# Mutating a minibinder against a TetR-type protein

The target is an HTH TetR-type domain-containing protein from Actinomycetota. The binding site lies mainly on helices near its C-terminal end and mixes hydrophobic side chains with polar and charged ones.

Target sequence: MSTGQSETGQESDATVELEQNRSSWRWSRTADTQRMLLDAAREVFIEHGYAKASVAEVVERANSSVGSLYHHFGDKTGLYMALWDQWMSSQEERAAEAVAVARRAGESDSMTLFAAGARGYLEGAWETRSIGRLFYDRDGPSGFDAMRRQRRYRWLKQNTLLLHSPDQPAGRLTVAILTTIIGEAGQEIMGSADLGEAEQLTDAAVSIITHLVKAEVVSEVLGKS

Starting binder: DDDDDDNLEIVKAAKPYIEAIYELYKESGNSAGEEAIDAAYASLIKLVDEIEEKGEATDDDVERIIRLIIRYLKAFLKDKFGLDDDDD

Predicted complex (target, then binder):
């Protein structure tokens, strides 16, 4: 933070201050516009579904314009993909935080830490179900399934690191199976009728994961620490 | 080749997973979907055994095994914990 000319010239200081304020204001306004468009899109997509959602309604709710939406997101598909990326990132953060909490509580076993992360993800699926269901109702843009599969590779990599899985066929299979259980269970949890059902599904999925990570085949592949 | 050896190792590793899932299903008590789960288990074990007898596994074999394990797990979750639609 530089204030290098405040002592030398009153006119110069005022001019610099105004330019800094304008630049900061434009930056803040652009970021706010993106957030407002995403928030509006979330509401519109949840209310109408992707196919029936109107770009006009999104921009109206956001106090923005079609031109601005096009500039930041390209089109309705781009807006949907941005919402999905935001949701997936928040779910990954929930899982990571659950792992971090367990580590701070003294847990060091990688398989137990993995189960903690899985629970964090699954609890997040219930909490964010209103937006999460949008991505699994088959009403999204063409090509979305391929993008979901592409994002899965990031999950596989993160879980490989967490589990200390060897880069060998059996290790890759183990991580793939465990990661798939989490994803499938989360999808079912988002469709639960109430919290009680969601909690039962969460407990069931974590129990399956815990049972599998204790199985002799997993212990031999991943090791016990 | 080396890829075929790796694939066969994956197929061999899958069998204990299939068994562990089935054991968990049986320990949790049986339900209306037991016949379907038993059939899925039997089909999956048969496929694994056939590939092991062949002594080699293609990339397609591995992909099929993984997809079938996923379907098997999904069926287990739906049957055991009431995940099916409410379209009685």

The 88-residue binder meets the site mostly through helices 1 and 3. All mutations are in the binder, and any residue numbered above 88 belongs to the target. Each variant is built on the best design so far and compared with it. The structures and binding effects are computed predictions that experiments would still have to confirm.

## 1. Glu9→Met + Leu24→Thr

This pair is expected to hurt badly and is dropped. In the starting design, Glu9 rests on the target's Pro169, and Leu24 on Ile208 and His211. Small, polar threonine may cover Ile208 poorly, but the variant cannot be placed reliably, so its contacts are unknown.

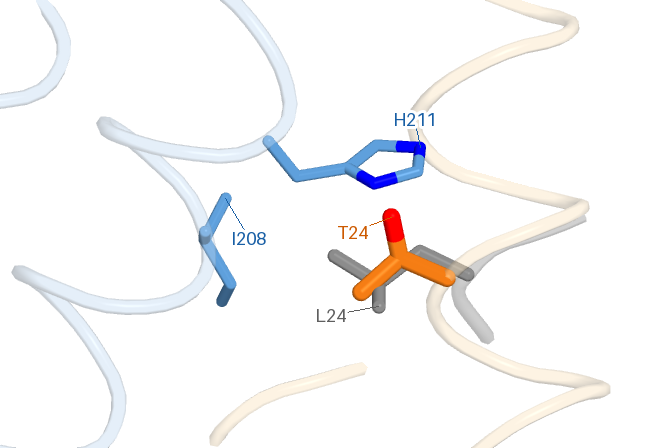
Leu24→Thr near Ile208 and His211, with the old side chain gray, the new one orange and target residues blue. In every panel, a dashed line is a polar contact in that particular model; the text goes by what most predictions agree on, which may be fewer bonds.

## 2. Leu73→Ile + Phe81→Ile

By the model, this variant is more likely to bind, and both mutations are kept. Position 73 stays against the target's Ile181, while position 81 holds Leu201 and trades Ala204 for Gln200. The binder's Leu77 now reaches Ala205, and Lys80 reaches Ala204. Removing the ring may let this end of helix 3 settle more snugly.

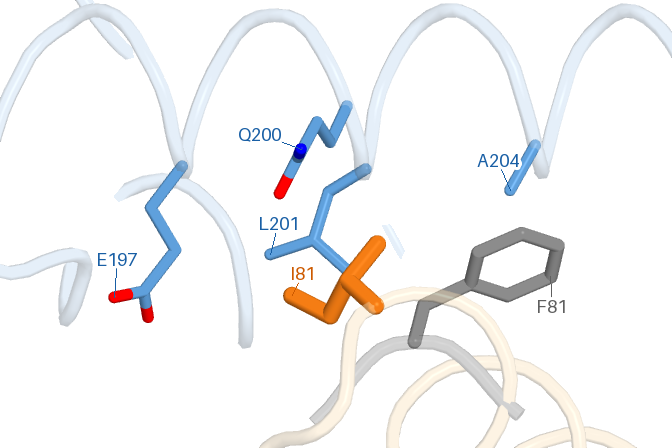
Phe81→Ile with the target's Glu197, Gln200, Leu201 and Ala204.

## 3. Ile10→Lys + Leu24→Phe

These mutations are expected to help and are carried forward. The broader Phe24 adds the target's Ser207 to Ile208 and His211. Lys10 preserves the packing on Pro169 and Leu173, presumably with its carbon chain, despite bringing a positive charge close to Arg172. On helix 3, Ile66, Ile70 and Lys74 gain contacts, while Lys80 loses Ala204.

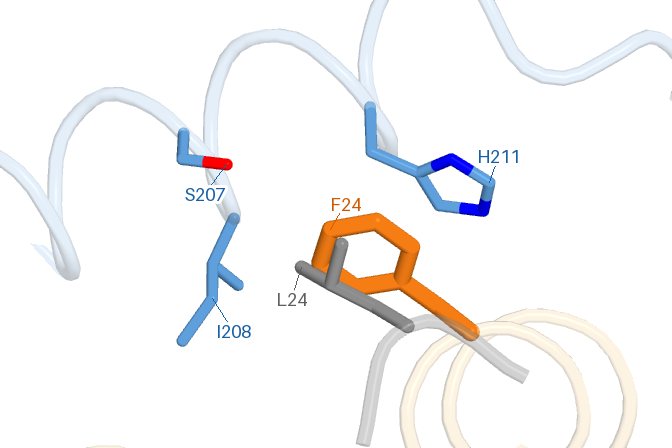
Leu24→Phe with the target's Ser207, Ile208 and His211.

## 4. Phe24→Asp + Ile73→Leu

Binding becomes far less likely in the model, so neither change stays. Asp24 has no stable contact with the target, and Leu73 touches Leu212 in place of Ile181. The binder's Phe76 also loses Ile208. A short, charged side chain is a poor partner for Ile208, which makes aspartate the more plausible cause.

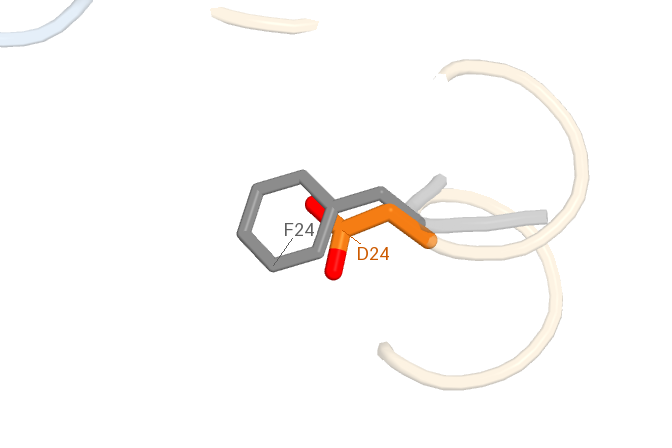
Phe24→Asp, with the old binder laid onto the new pose and no target residue close enough to draw.

## 5. Lys10→Ile + Ile81→Ala

Predicted binding is about the same, and the best design so far stands. Ile10 removes the like-charge pairing with the target's Arg172, and Ala81 still reaches Gln200 and Leu201. Contacts are gained toward the end of helix 3 but lost at Ile66 and Ile70, perhaps cancelling out.

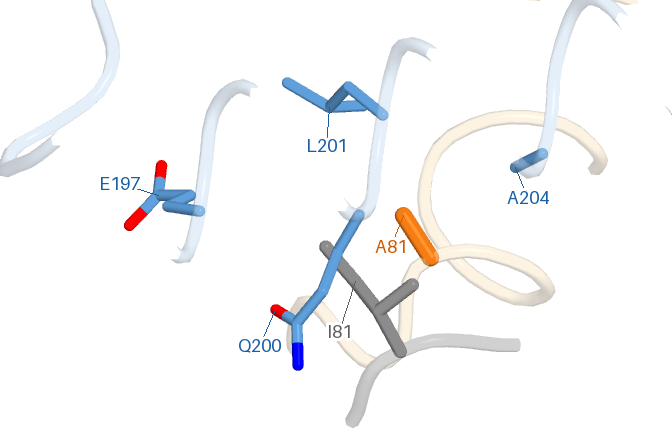
Ile81→Ala with the target's Glu197, Gln200, Leu201 and Ala204.

## 6. Ile70→Leu + Leu83→Phe

The model expects these mutations to hurt, and they are set aside. Leu70 keeps the target's Thr180 and Glu184 but loses Ile181. In the loop after helix 3, Phe83 meets Glu197 just as leucine does, so the ring finds no new partner. The contacts do not show which mutation is responsible.

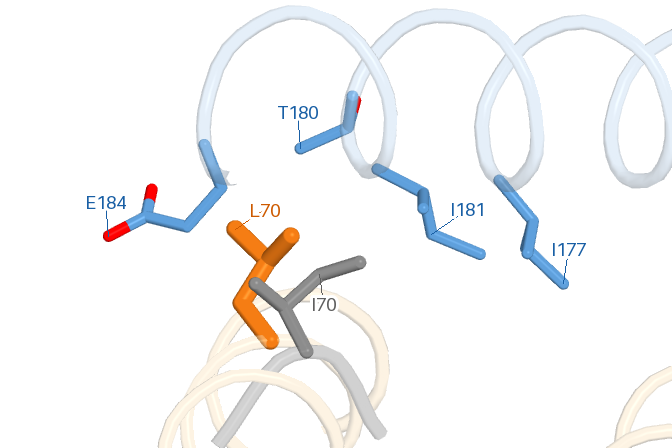
Ile70→Leu with the target's Ile177, Thr180, Ile181 and Glu184.

## 7. Lys10→Asn + Ala14→Leu

This variant is much less likely to bind, by the model, and is discarded. Leu14 packs against the target's Leu173 and Ile177, but Asn10 only grazes Pro169 and Ala170. The binder's Asp6 loses its salt bridge to Arg172, and Glu9 and Ala13 lose their packing. Extra bulk at position 14 may lever the start of helix 1 away.

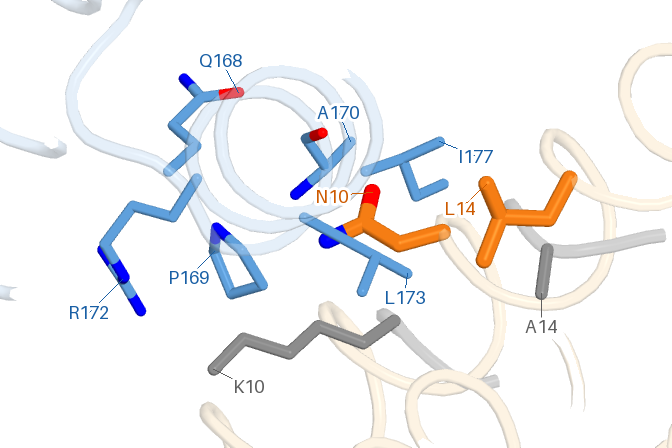
Lys10→Asn + Ala14→Leu with the target's Gln168, Pro169, Ala170, Arg172, Leu173 and Ile177.

## 8. Phe24→Leu + Ile81→Ala

Little difference in binding is expected, and the pair is not adopted. Leu24 gives up the target's Ser207 but retains Ile208 and His211, while Ala81 again meets Gln200 and Leu201. This suggests that position 24 does not need an aromatic ring and that position 81 tolerates a small side chain.

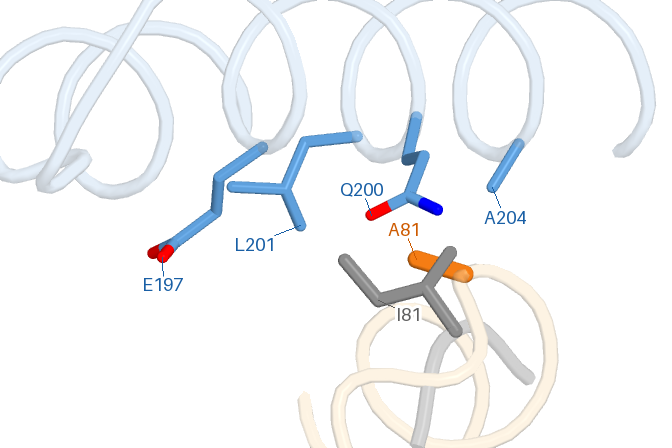
Ile81→Ala beside the target's Glu197, Gln200, Leu201 and Ala204.

## 9. Glu9→Asn + Leu77→Lys

The modelled chance of binding falls, so the best design so far remains. Asn9 keeps the contact with the target's Pro169. Leu77 lies against Ala204, Ala205 and Ile208, whereas lysine reaches only Ala204, and the binder's Lys78 loses its salt bridge to Glu188. A charge probably sits uneasily on this nonpolar patch.

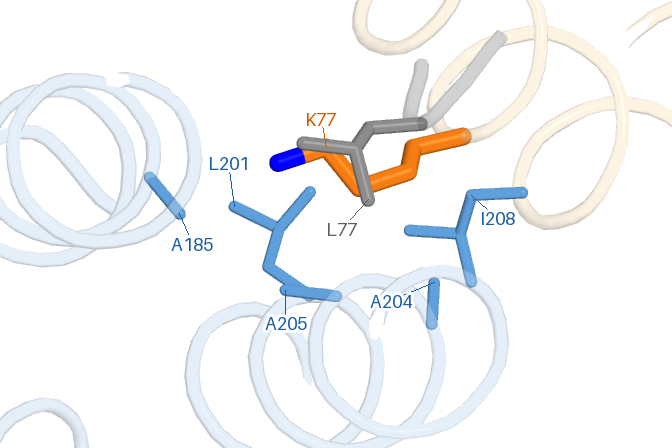
Leu77→Lys with the target's Ala185, Leu201, Ala204, Ala205 and Ile208.

## 10. Ala13→Glu + Leu77→Phe

Together these are expected to hurt considerably, and both are dropped. Glu13 still meets the target's Ala170, and Phe77 adds Ala185 and Leu201 to leucine's partners. The wider contact does not explain the result. The ring may crowd the interface, or glutamate may be too large and polar beside Ala170.

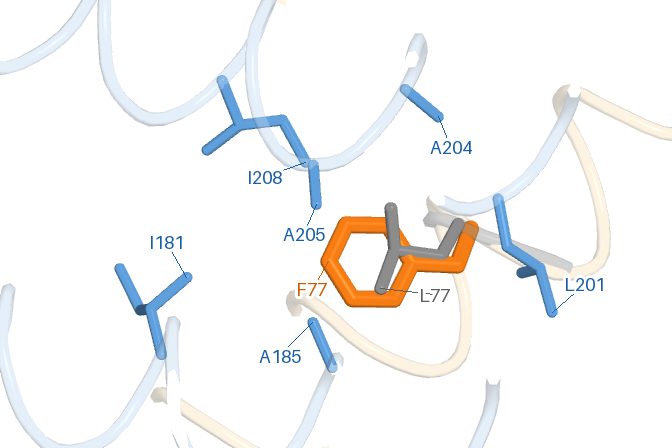
Leu77→Phe with the target's Ile181, Ala185, Leu201, Ala204, Ala205 and Ile208.

## 11. Tyr17→Ala + Leu77→Phe

The model makes binding far less likely, and the variant is rejected. Tyr17 hydrogen-bonds to the target's Thr174 and also packs on Leu173, Ile177, Val217 and Val218, a span alanine could hardly cover. No dependable pose emerges, however, and Phe77, shared with variant 10, could also be responsible.

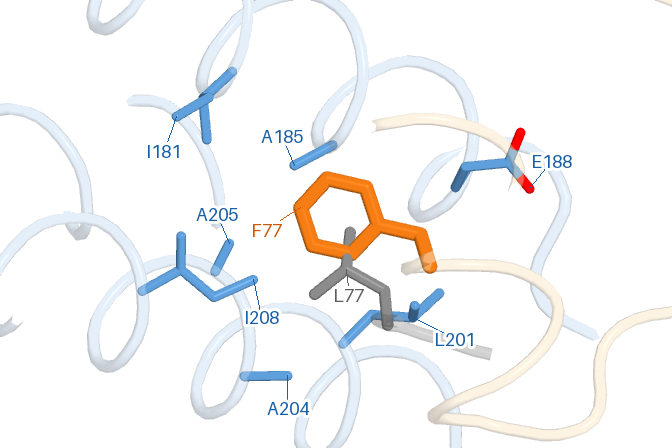
Leu77→Phe with the target's Ile181, Ala185, Glu188, Leu201, Ala204, Ala205 and Ile208.

## 12. Lys10→Val + Lys80→Leu

This combination is expected to hurt and is not kept. Val10 maintains the packing on the target's Pro169 and Leu173. Leu80 cannot make lysine's hydrogen bond to Ser207 and only brushes Ala204. Since the similar Ile10 is tolerated in variant 5, the lost polar contact is a reasonable suspect.

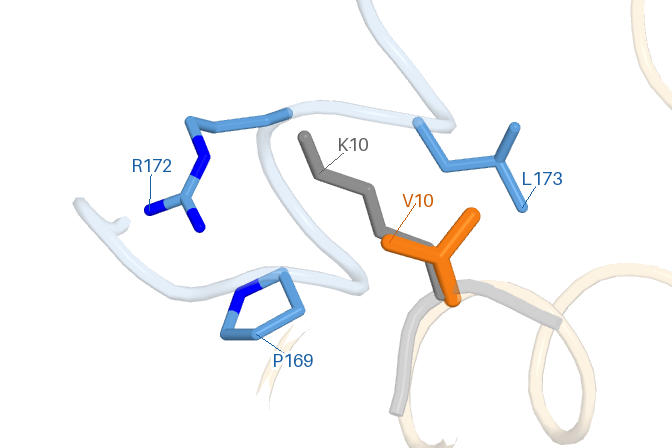
Lys10→Val with the target's Pro169, Arg172 and Leu173.

## 13. Tyr17→Ile + Leu77→Ala

This variant is more likely to bind, by the model, and becomes the best design so far. Ile17 keeps the target's Thr174 and Ile177 but gives up the hydrogen bond and tyrosine's wider reach. Ala77 touches Ala204 and Ile208 only lightly. The reduced contacts do not account for the gain, though smaller side chains might let both helices seat more comfortably.

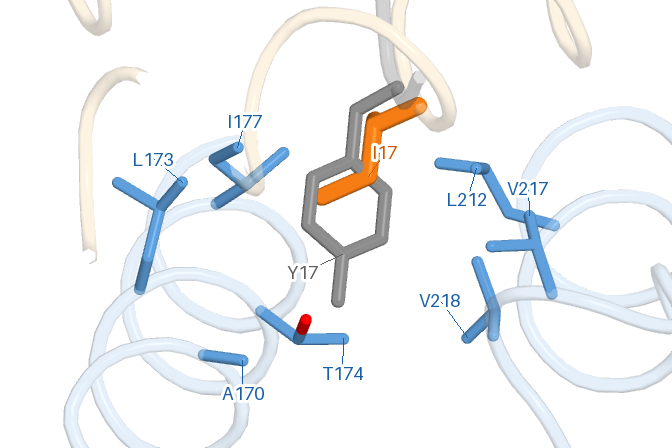
Tyr17→Ile with the target's Ala170, Leu173, Thr174, Ile177, Leu212, Val217 and Val218.

## 14. Asp6→Leu + Asp86→Tyr

These changes are expected to hurt, so both aspartates stay. Leu6 still touches the target's Pro169 but cannot form the salt bridge with Arg172. Position 86, in the tail, has no lasting contact either way, leaving the lost charge pair as the likelier explanation.

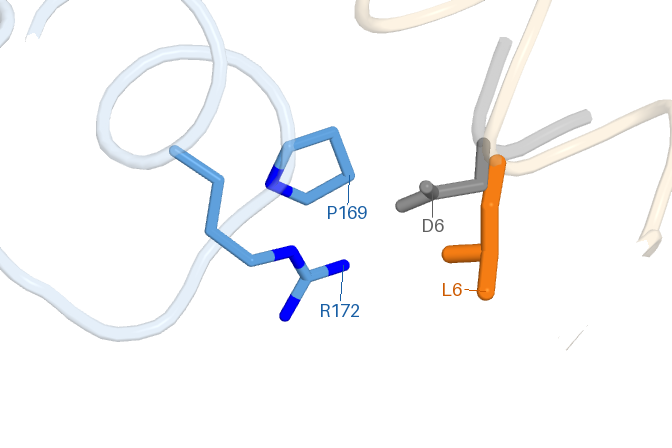
Asp6→Leu with the target's Pro169 and Arg172.

## 15. Lys10→Arg + Ala14→Met

Modelled binding becomes much less likely, and the pair is discarded. Arg10 reproduces lysine's packing and its closeness to the target's Arg172. Met14 presses on Leu173, which alanine only skims. No lost contact explains the drop, but together with variant 7 it suggests little room at position 14.

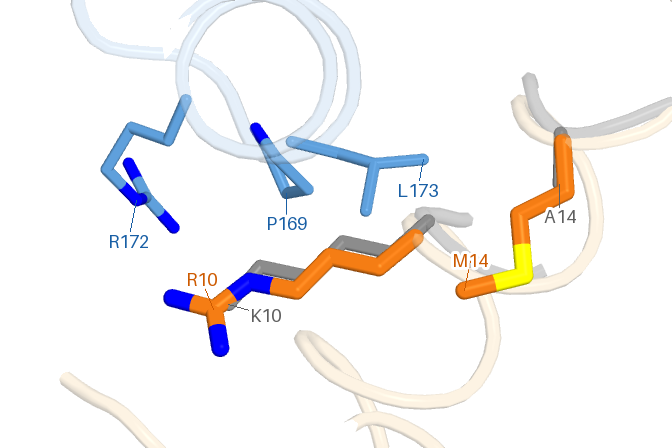
Lys10→Arg + Ala14→Met with the target's Pro169, Arg172 and Leu173.

## 16. Lys10→Phe + Phe24→Gln

The model expects a large setback, and neither mutation is retained. The pose is too uncertain to read contacts from. Gln24 puts a polar group where phenylalanine covers the target's Ile208, echoing variants 1 and 4, although a ring at position 10 could also disturb the packing on Pro169 and Leu173.

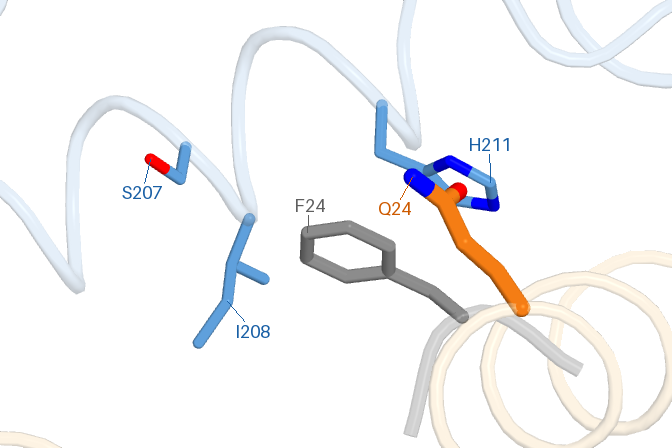
Phe24→Gln with the target's Ser207, Ile208 and His211, the variant laid onto the earlier design's pose.

## 17. Lys10→Ile + Leu83→Ile

Mild as they look, these mutations are expected to hurt greatly and are dropped. Ile10 keeps the target's Pro169 and Leu173, and Ile83 keeps Glu197 and Leu201. The binder's Lys74 stops packing on Glu184, which hardly explains so large an effect. Variant 5 casts some suspicion on Ile83, although Ile10 is tolerated there in a different background.

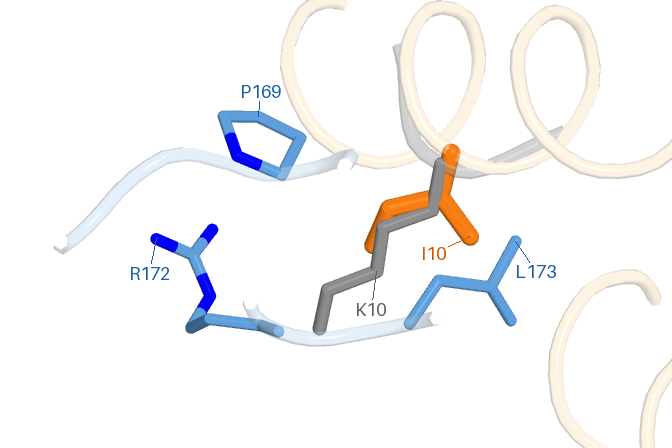
Lys10→Ile with the target's Pro169, Arg172 and Leu173.

## 18. Ala20→Glu + Ile70→Ala

By the model, binding is more likely, and both mutations are kept. Ala20 offers the target's His211 only a backbone hydrogen bond, whereas Glu20 both hydrogen-bonds to it and packs on His211, Ala215 and Val217. Ala70 loses Ile181, but the binder's Ile66 gains Ala176 and Ile177, and Glu63 forms a salt bridge with Arg152. The smaller residue may let that part of helix 3 draw closer, though either mutation could supply the benefit.

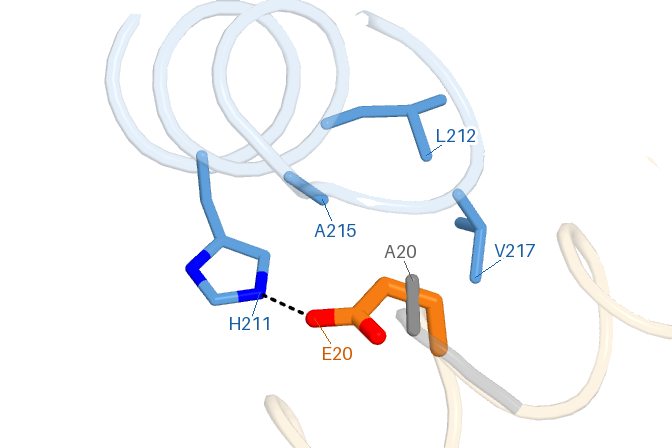
Ala20→Glu with the target's His211, Leu212, Ala215 and Val217.

## The resulting design

Variant 18 is the best overall, combining the mutations of variants 2, 3, 13 and 18. By the model, it is far more likely to bind than the starting design, and its interface is predicted with confidence.

Final binder: DDDDDDNLEKVKAAKPIIEEIYEFYKESGNSAGEEAIDAAYASLIKLVDEIEEKGEATDDDVERIIRLIARYIKAFAKDKIGLDDDDD

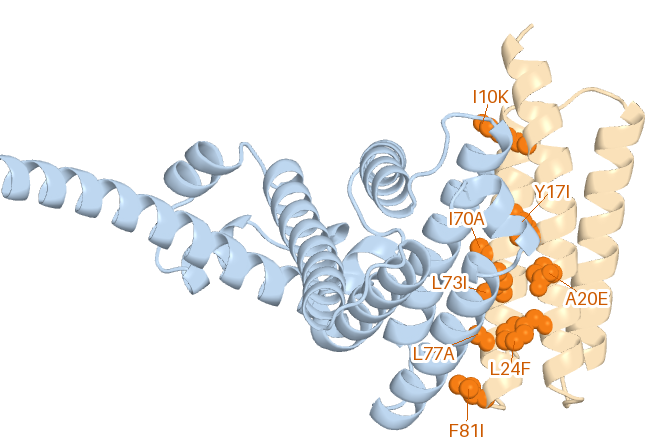
The whole final complex, with the target pale blue, the binder pale orange and side chains that differ from the start as orange spheres.

## What the predictions favor

Because the mutations come in pairs, preferences at single positions are inferences. The predictions favor a hydrophobic center in which the binder's Ile17, Ile21, Ile66, Ile69, Ile73 and Phe76 cover the target's Leu173, Ile177, Ile181, Ile208 and Leu212. Position 24 does best with phenylalanine or leucine against Ile208 and His211.

Around that center, the favored design pairs its Asp6 with the target's Arg172, Glu63 with Arg152, Lys74 with Glu184 and Lys78 with Glu188. Its Glu20 hydrogen-bonds to His211, and Lys80 to Ser207. Lysine is acceptable at position 10 despite the nearby Arg172.

More bulk often goes with poorer predicted binding. The model favors alanine at binder positions 13, 14, 70 and 77, isoleucine or alanine at 81, and leucine at 83. The changes to avoid are polar residues at 24, larger side chains at 14, lysine or phenylalanine at 77, and hydrophobic replacements for Asp6 or Lys80.